The starting design is an antibody Fv modelled against a largely helical, positively charged surface of its target, an anti-sigma factor NepR domain-containing protein from Micrococcales.

Starting design: VH: EVQLVESGGGLVQPGGSLRLSCAASGFTISDYYMNWVRQAPGKGLEWVGEISSKASGSTTHYAESVKGRFTISRDDSKNSLYLQMNSLKTEDTAVYYCARERDEDSGGGDTLLYLDPWGQGTTVTVSS VL: DIVMTQTPLSLSVTPGQPASISCKSSQSNDAEILPLLLNWVLQKPGQSPQRLIYEASNRFSGVPDRFSGSGSGTDFTLKISRVEAEDVGVYYCMQEFGQITFGQGTKLEIK

Target: MSWTKTRSQIAHTKRRDPNADTTELTRQLKAERLEDYIERVVNAAPPLTSEQRDRIAALLRPAGAHE

Structure prediction before any mutation:
Amino acid sequence: MSWTKTRSQIAHTKRRDPNADTTELTRQLKAERLEDYIERVVNAAPPLTSEQRDRIAALLRPAGAHE
Amino acid sequence: EVQLVESGGGLVQPGGSLRLSCAASGFTISDYYMNWVRQAPGKGLEWVGEISSKASGSTTHYAESVKGRFTISRDDSKNSLYLQMNSLKTEDTAVYYCARERDEDSGGGDTLLYLDPWGQGTTVTVSS
Amino acid sequence: DIVMTQTPLSLSVTPGQPASISCKSSQSNDAEILPLLLNWVLQKPGQSPQRLIYEASNRFSGVPDRFSGSGSGTDFTLKISRVEAEDVGVYYCMQEFGQITFGQGTKLEIK
């Protein structure tokens, strides 16, 4: 994932305008770093079971969503 | 082999002008944010200013202490960075370093993570 | 502007003993991103600054493992587990969030 590019975008934005709102870029950075971590862990031995993956996926669903 | 070499330092009177150069080798200077950092005798490091990469528009930003007196420019054909210093004050006496901004993981010029390499520095003395 | 405050500004250490340097940022609004842009730099006597730690805790290639960085939010620490003579110099924290700023520096000496 290119989270380092998103980090640079936040820093560049603040460099141009210290009062800039970087909330969306920060949200994007959080998601990218989490995706990177999960991919490394899920693909490393021993692999997670399907049940473990399903439980982790369920943590990301909003309350009241059923899937 | 990446390298930065500063030159152009010297003795100058208050109110005078001086132009510093920073020659880059081993990388294309216009791909990166480039910075000037200075160090007064016996003091710590002070950021002076920057020029963004060509892709980011080659925009400049300066510390308040030098704004309006110093101008950073880049000559892509010579792979060199410059610091034009006008209206010099005794407080500007320092060793001046140029440094490249890069992200170790990405290798890209627009990534902001750390300064590497640094040049060896060039000394500016502002004295009557 | 962001102010980076280092403590102590000077320390004198017996060889083989540990050393610890604190760096605190005035920037609380972006405390979750600051560790990703927090570096440590060493300036040995008579030399230009050199890289030491990036992203608060990662050593650059060639940096001995007796150096370790830690911290989160706005509070960061550089530790040397056993100080050696070659570690003498001035240590700066620096941040690249927005305009680059440095701490005041911490002078490390051997006693």
């Amino acid at each position: 994932m290119s989270w380092t590019k998103t980090r640079s975008q936040i820093a560049h934005t603040k460099r141009r305008d210290p009062n800039a709102d970087t909330t969306e870029l920060t949200r994007q950075l959080k998601a990218e770093r989490l995706e990177d971590y999960i991919e490394r862990v899920v693909n490393a031995a021993p692999p997670l079971t399907s049940e473990q993956r399903d439980r982790i996926a369920a943590l990301l669903r909003p309350a009241g969503a059923h899937e | 082999e990446v390298q930065l070499v500063e030159s152009g330092g010297g003795l100058v009177q208050p109110g005078g002008s001086l132009r510093l150069s920073c020659a880059a080798s081993g990388f294309t200077i216009s791909d990166y944010y480039m910075n000037w950092v200075r160090q007064a005798p016996g003091k710590g490091l002070e950021w002076v200013g920057e020029i963004s990469s060509k892709a980011s528009g080659s925009t400049t930003h300066y510390a308040e202490s030098v704004k309006g007196r110093f101008t950073i420019s880049r000559d892509d054909s010579k792979n060199s960075l410059y610091l034009q210093m006008n209206s010099l004050k005794t407080e500007d006496t320092a060793v001046y370093y140029c440094a490249r901004e890069r992200d170790e993981d990405s290798g890209g010029g627009d990534t902001l993570l750390y300064l590497d390499p640094w040049g060896q520095g060039t000394t500016v003395t502002v004295s009557s | 502007d962001i102010v980076m405050t280092q403590t102590p500004l000077s320390l004198s250490v017996t060889p083989g003993q540990p050393a610890s340097i604190s760096c605190k940022s005035s920037q609380s609004n972006d405390a979750e991103i600051l560790p990703l842009l927090l570096n440590w730099v060493l300036q040995k006597p008579g030399q230009s600054p050199q890289r030491l730690i990036y992203e608060a805790s990662n050593r650059f290639s060639g940096v001995p493992d007796r150096f370790s960085g830690s911290g989160s939010g706005t509070d960061f620490t550089l530790k040397i587990s056993r100080v050696e003579a070659e570690d003498v110099g001035v240590y700066y924290c620096m941040q690249e969030f927005g305009q680059i700023t440095f701490g005041q520096g911490t002078k490390l000496e051997i006693k």

Numbering is sequential along each chain, and binder residues are marked VH or VL. Acidic side chains engage two target arginines: VH Glu50 and Glu101 form salt bridges with Arg15, while VH Asp103 and VL Glu55 pair with Arg7. VL Ile33, Leu36, Leu37 and Phe97 supply hydrophobic contacts, and VH Tyr33 rests against target His12. Every structure and outcome here comes from computational prediction and assessment of the interface, not from measurement. Each mutant is built on the working design, the best one so far.

The first mutant, VL E32D, leaves predicted affinity about level. The glutamate in CDR-L1 lies against target Thr26, whereas the shorter aspartate keeps the charge but only grazes target Lys30. The edit is set aside.

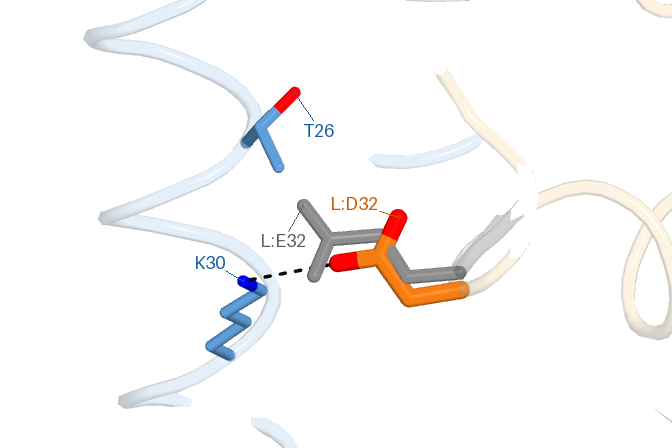
VL E32D is shown with the old side chain in gray, the new one in orange, and target Thr26 and Lys30 in blue. In every panel, a dashed line is a polar contact in that particular model; only those that persist from model to model count as bonds in the text.

VH E50G with VH L113I scores on a par with the working design and is not kept. Glycine removes the CDR-H2 salt bridge to target Arg15, while isoleucine in CDR-H3 sits more firmly against target Arg7 than leucine does. A loss and a gain may cancel, or both may be minor.

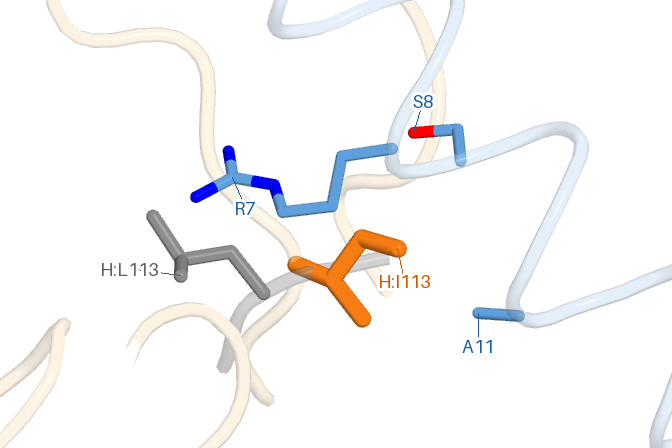
VH L113I is shown with target Arg7, Ser8 and Ala11.

Pairing VH D105Q with VL E96W makes no clear difference to predicted binding. Neither residue at VH 105 holds a lasting contact, and the CDR-L3 tryptophan, despite its bulk, only brushes target Ala11 and Arg15, as glutamate does. The backbone hydrogen bond from VL Gly98 to target Arg15 disappears. Both edits are dropped.

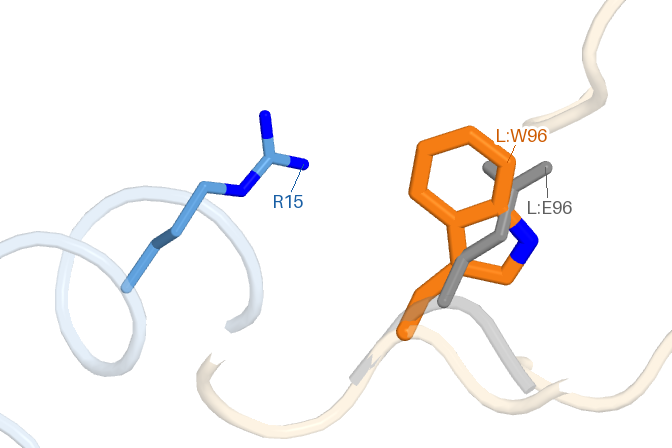
VL E96W appears beside target Arg15.

VH E50Y with VH D110L is predicted to diminish binding and is discarded. It replaces the glutamate paired with target Arg15 and a CDR-H3 aspartate that skims target Ser8 and His12. Removing two acids may be costly against so basic a surface, but the mutant cannot be placed reliably, so its contacts are unknown.

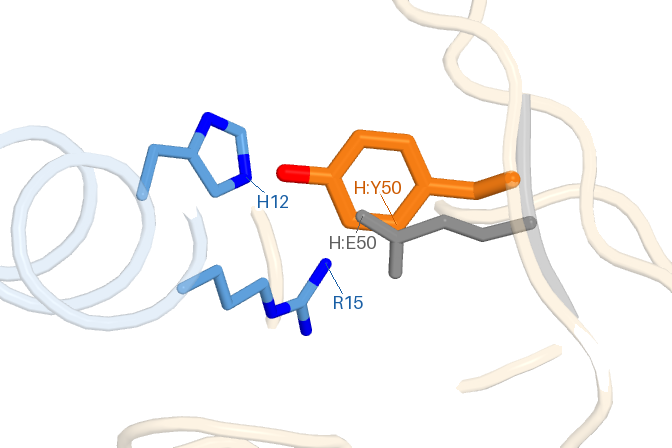
VH E50Y is drawn with target His12 and Arg15.

With VL L36F and VL Q99Y, predicted affinity falls. In the working design, which stands, VL Leu36 leans on target Arg33 and hydrogen-bonds through its backbone to Arg7, while VL Gln99 just reaches target Arg15. The aromatic rings might crowd these sites, though the modelled position is too uncertain to show this or to blame either edit.

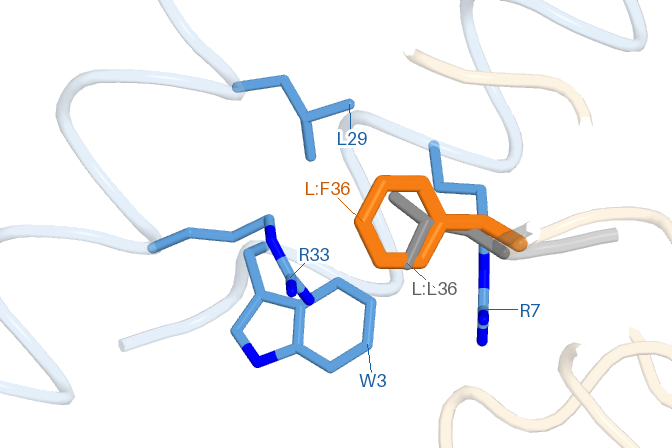
VL L36F is overlaid on the earlier design's pose, with target Trp3, Arg7, Leu29 and Arg33.

The mutant carrying VH L113N and VL E96V roughly ties with the working design. Asparagine turns a glancing contact into hydrogen bonds with target Arg7 and Ser8, and the valine's backbone bonds to target Arg15. New hydrogen bonds may only repay the cost of taking polar groups out of water. Neither edit is retained.

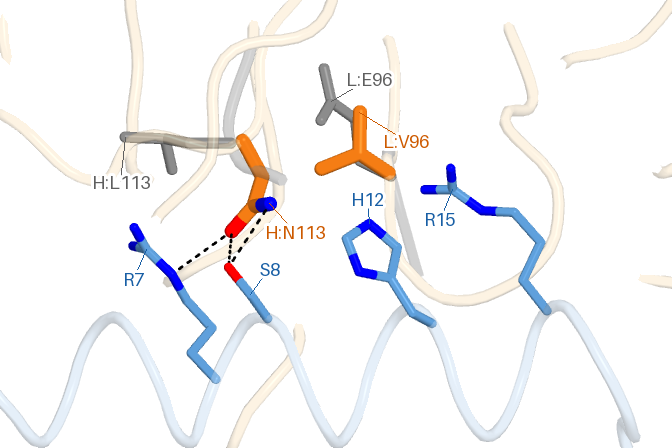
VH L113N and VL E96V are shown with target Arg7, Ser8, His12 and Arg15.

VH D105Q alone leaves predicted binding essentially unchanged. Glutamine settles against target Thr4, where aspartate has no stable partner, but this contact appears to add little, and aspartate stays.

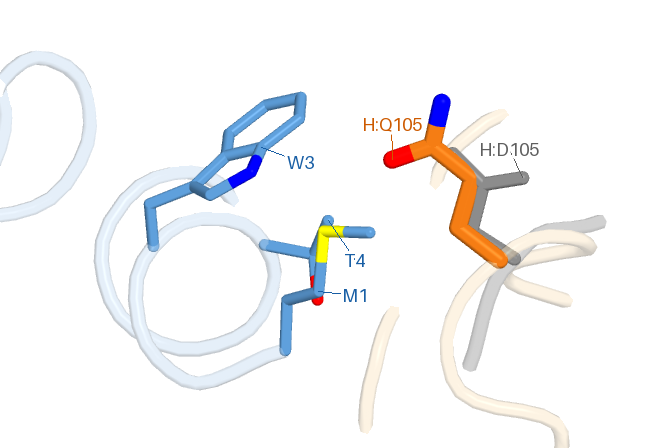
VH D105Q is drawn with target Met1, Trp3 and Thr4.

VH T111G is predicted to boost binding. The CDR-H3 threonine only skims target Thr4, Arg7 and Ser8, and glycine merely grazes Ser8. The gains lie elsewhere: VH Asp105 meets target Thr4, and VL Glu96 forms a salt bridge and a backbone hydrogen bond with target Arg15. Trading a branched residue for a small, flexible one plausibly lets the surrounding loops settle. This mutant becomes the working design.

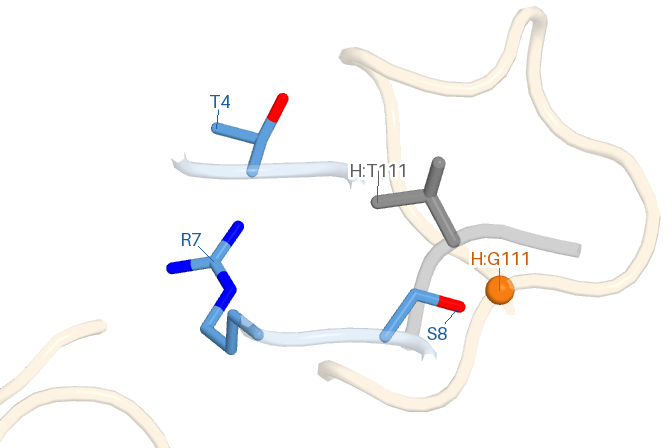
VH T111G appears with target Thr4, Arg7 and Ser8.

VH S56D with VL E55D scores below the working design and is rejected. VH 56 loses its faint contact with target His12, while the shorter acid in CDR-L2 still pairs with target Arg7. The binder shifts, gaining some contacts but losing others, including the VH Asp103 salt bridge to target Arg7 and the VH Asp110 backbone bond to target His12. The shorter reach may force this movement, but either edit could be responsible.

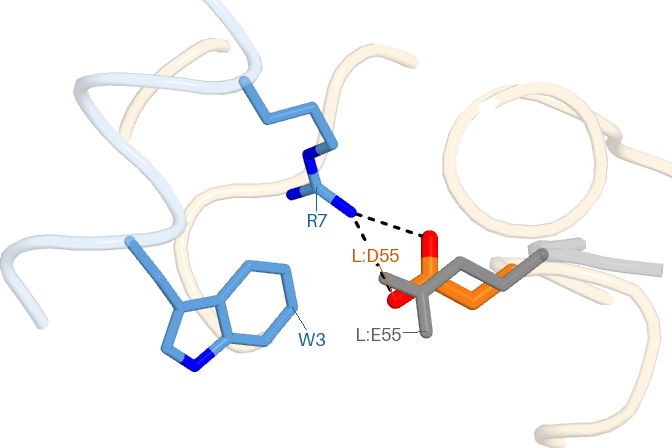
VL E55D is shown with target Trp3 and Arg7.

Predicted affinity holds steady with VH E50D, so the working design is unchanged. Aspartate preserves the salt bridge to target Arg15. Around that arginine, VH His61 gains contact while VH Leu112 and VL Glu96 lose interactions, which suggests an even exchange.

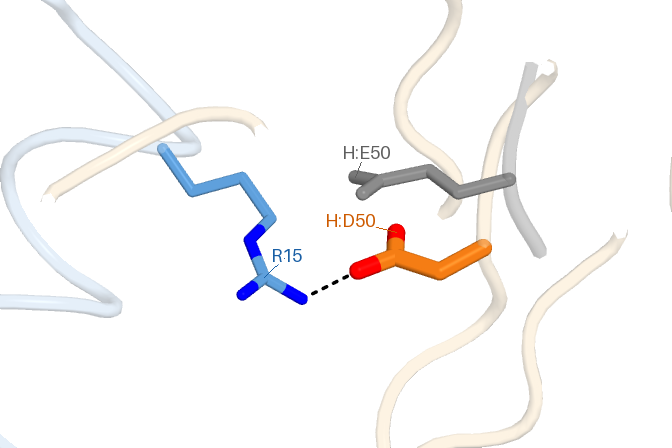
VH E50D is drawn beside target Arg15.

When VH L112G and VL L37F are combined, predicted affinity rises. The VH leucine covers target Ala11, His12 and Arg15, and glycine gives up that footprint. Meanwhile, the VL phenylalanine extends its position's reach from target Arg7 to Ile10 and Ala11. The ring may be using room that the VH leucine vacates, although neither edit is tested alone. Among other rearrangements, VH Glu101 gains a hydrogen bond to target His12, VL Glu32 gains a salt bridge to target Lys30, and VL Ile33 leaves target Ile10. Both edits are carried forward.

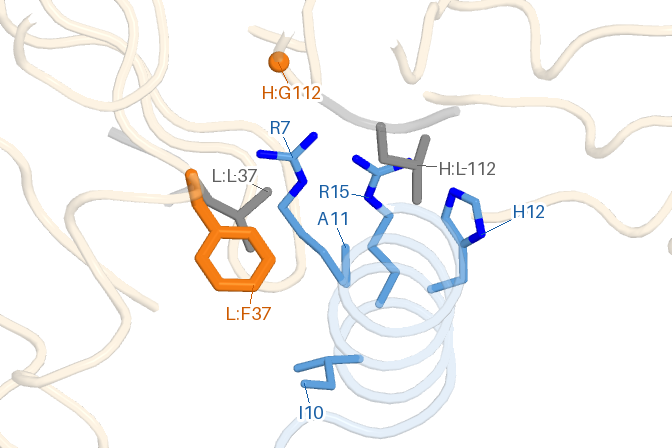
VL L37F and VH L112G are shown with target Arg7, Ile10, Ala11, His12 and Arg15.

VL F37Y with VL Q99P scores about even with this working design. Tyrosine still lies against target Arg7 and Ala11 and adds a hydrogen bond to the Arg7 backbone, but loses Ile10. Proline rests on target Arg15, as glutamine does. The pair is not adopted.

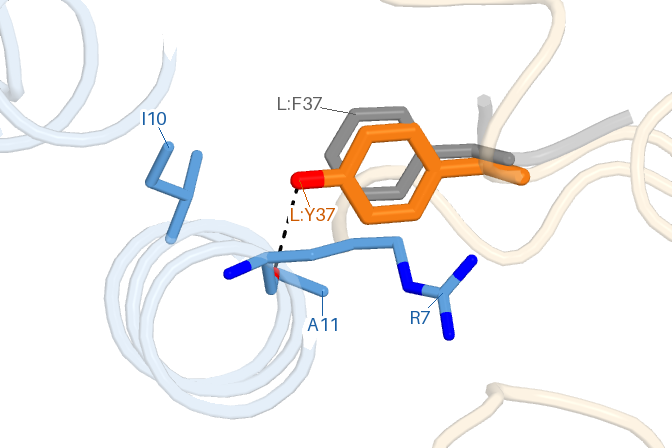
VL F37Y appears with target Arg7, Ile10 and Ala11.

VL F97L has little effect on predicted binding. The CDR-L3 ring lies across target Ile10 and Lys14, which the smaller leucine hardly reaches. Other contacts come and go, and a new salt bridge from VL Asp30 to target Lys14 may help compensate. Phenylalanine remains.

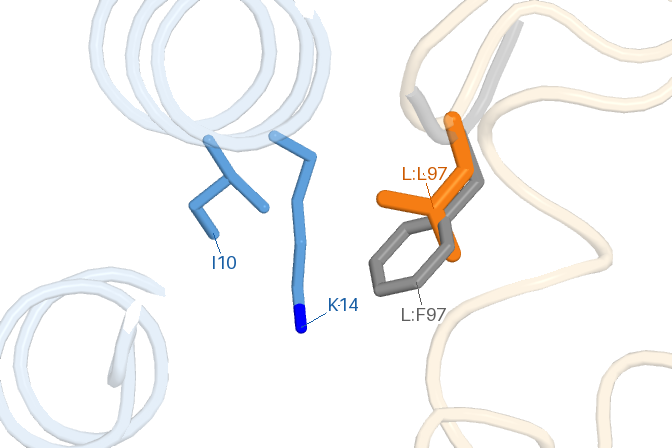
VL F97L is drawn with target Ile10 and Lys14.

VH D103Q scores close to the working design and is left out. Aspartate touches target Thr4, pairs with Arg7 and hydrogen-bonds to Ser8, whereas glutamine turns to bond with target His12. A new backbone bond from VH Gly111 to target Arg7 may soften the loss of the charge.

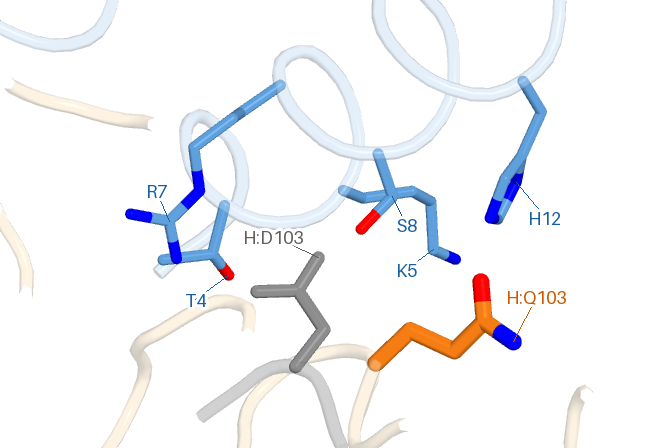
VH D103Q is shown with target Thr4, Lys5, Arg7, Ser8 and His12.

Together, VH E50D and VL E32D score above the working design, and both are kept. The shorter acids retain their salt bridges to target Arg15 and Lys30, respectively. Framework residues VH Trp47 and His61 now meet target Arg15, and VL Gly98 bonds backbone to backbone with target Ala11, though VH Leu113 loses contact with target Arg7. Shorter side chains may draw the surfaces closer. Each edit alone is neutral in an earlier design, so the benefit may depend on their pairing, on the intervening edits, or on both.

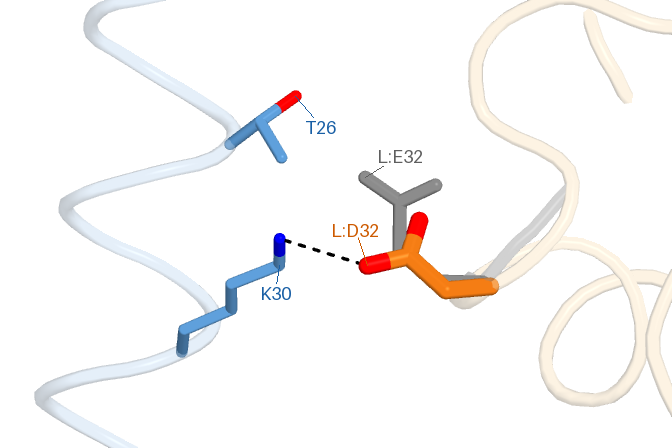
VL E32D appears with target Thr26 and Lys30.

The best design overall carries VH E50D, T111G and L112G with VL E32D and L37F. It scores far above the start, and its interface is predicted with moderate confidence.

Final design: VH: EVQLVESGGGLVQPGGSLRLSCAASGFTISDYYMNWVRQAPGKGLEWVGDISSKASGSTTHYAESVKGRFTISRDDSKNSLYLQMNSLKTEDTAVYYCARERDEDSGGGDGGLYLDPWGQGTTVTVSS VL: DIVMTQTPLSLSVTPGQPASISCKSSQSNDADILPLFLNWVLQKPGQSPQRLIYEASNRFSGVPDRFSGSGSGTDFTLKISRVEAEDVGVYYCMQEFGQITFGQGTKLEIK

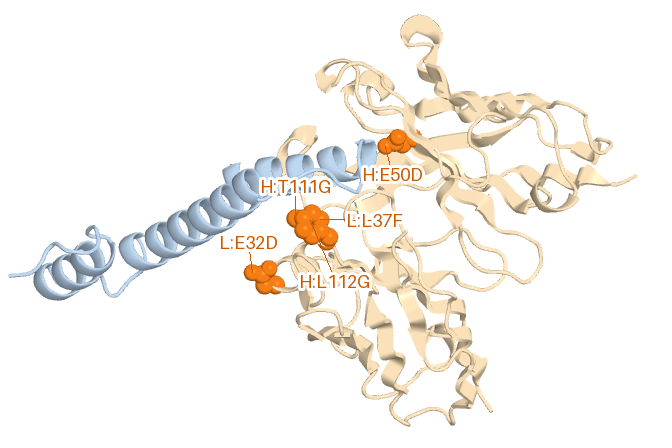
The final complex is shown with the target in pale blue, the binder in pale orange, and side chains that differ from the start as orange spheres.

Against this target, the predictions favor acids facing the basic residues: VH Asp50, VH Glu101 and VL Glu96 around target Arg15, VL Glu55 at target Arg7, and VL Asp32 at target Lys30. They also favor hydrophobic cover, with an aromatic ring at VL 37 over target Arg7, Ile10 and Ala11, accompanied by glycines at VH 111 and 112. VH Tyr33 on target His12, VL Leu36 on target Trp3 and Arg33, and VL Phe97 on target Ile10 and Lys14 extend that cover, although leucine is tolerated at VL 97.

The combinations to avoid, each tested only as a pair, are bulky uncharged residues at VH 50 and 110, aromatics at VL 36 and 99, and aspartates at VH 56 and VL 55. An extra contact or hydrogen bond often leaves predicted affinity where it is; what the predictions seem to reward is a close fit of the loops that preserves the charge pairing.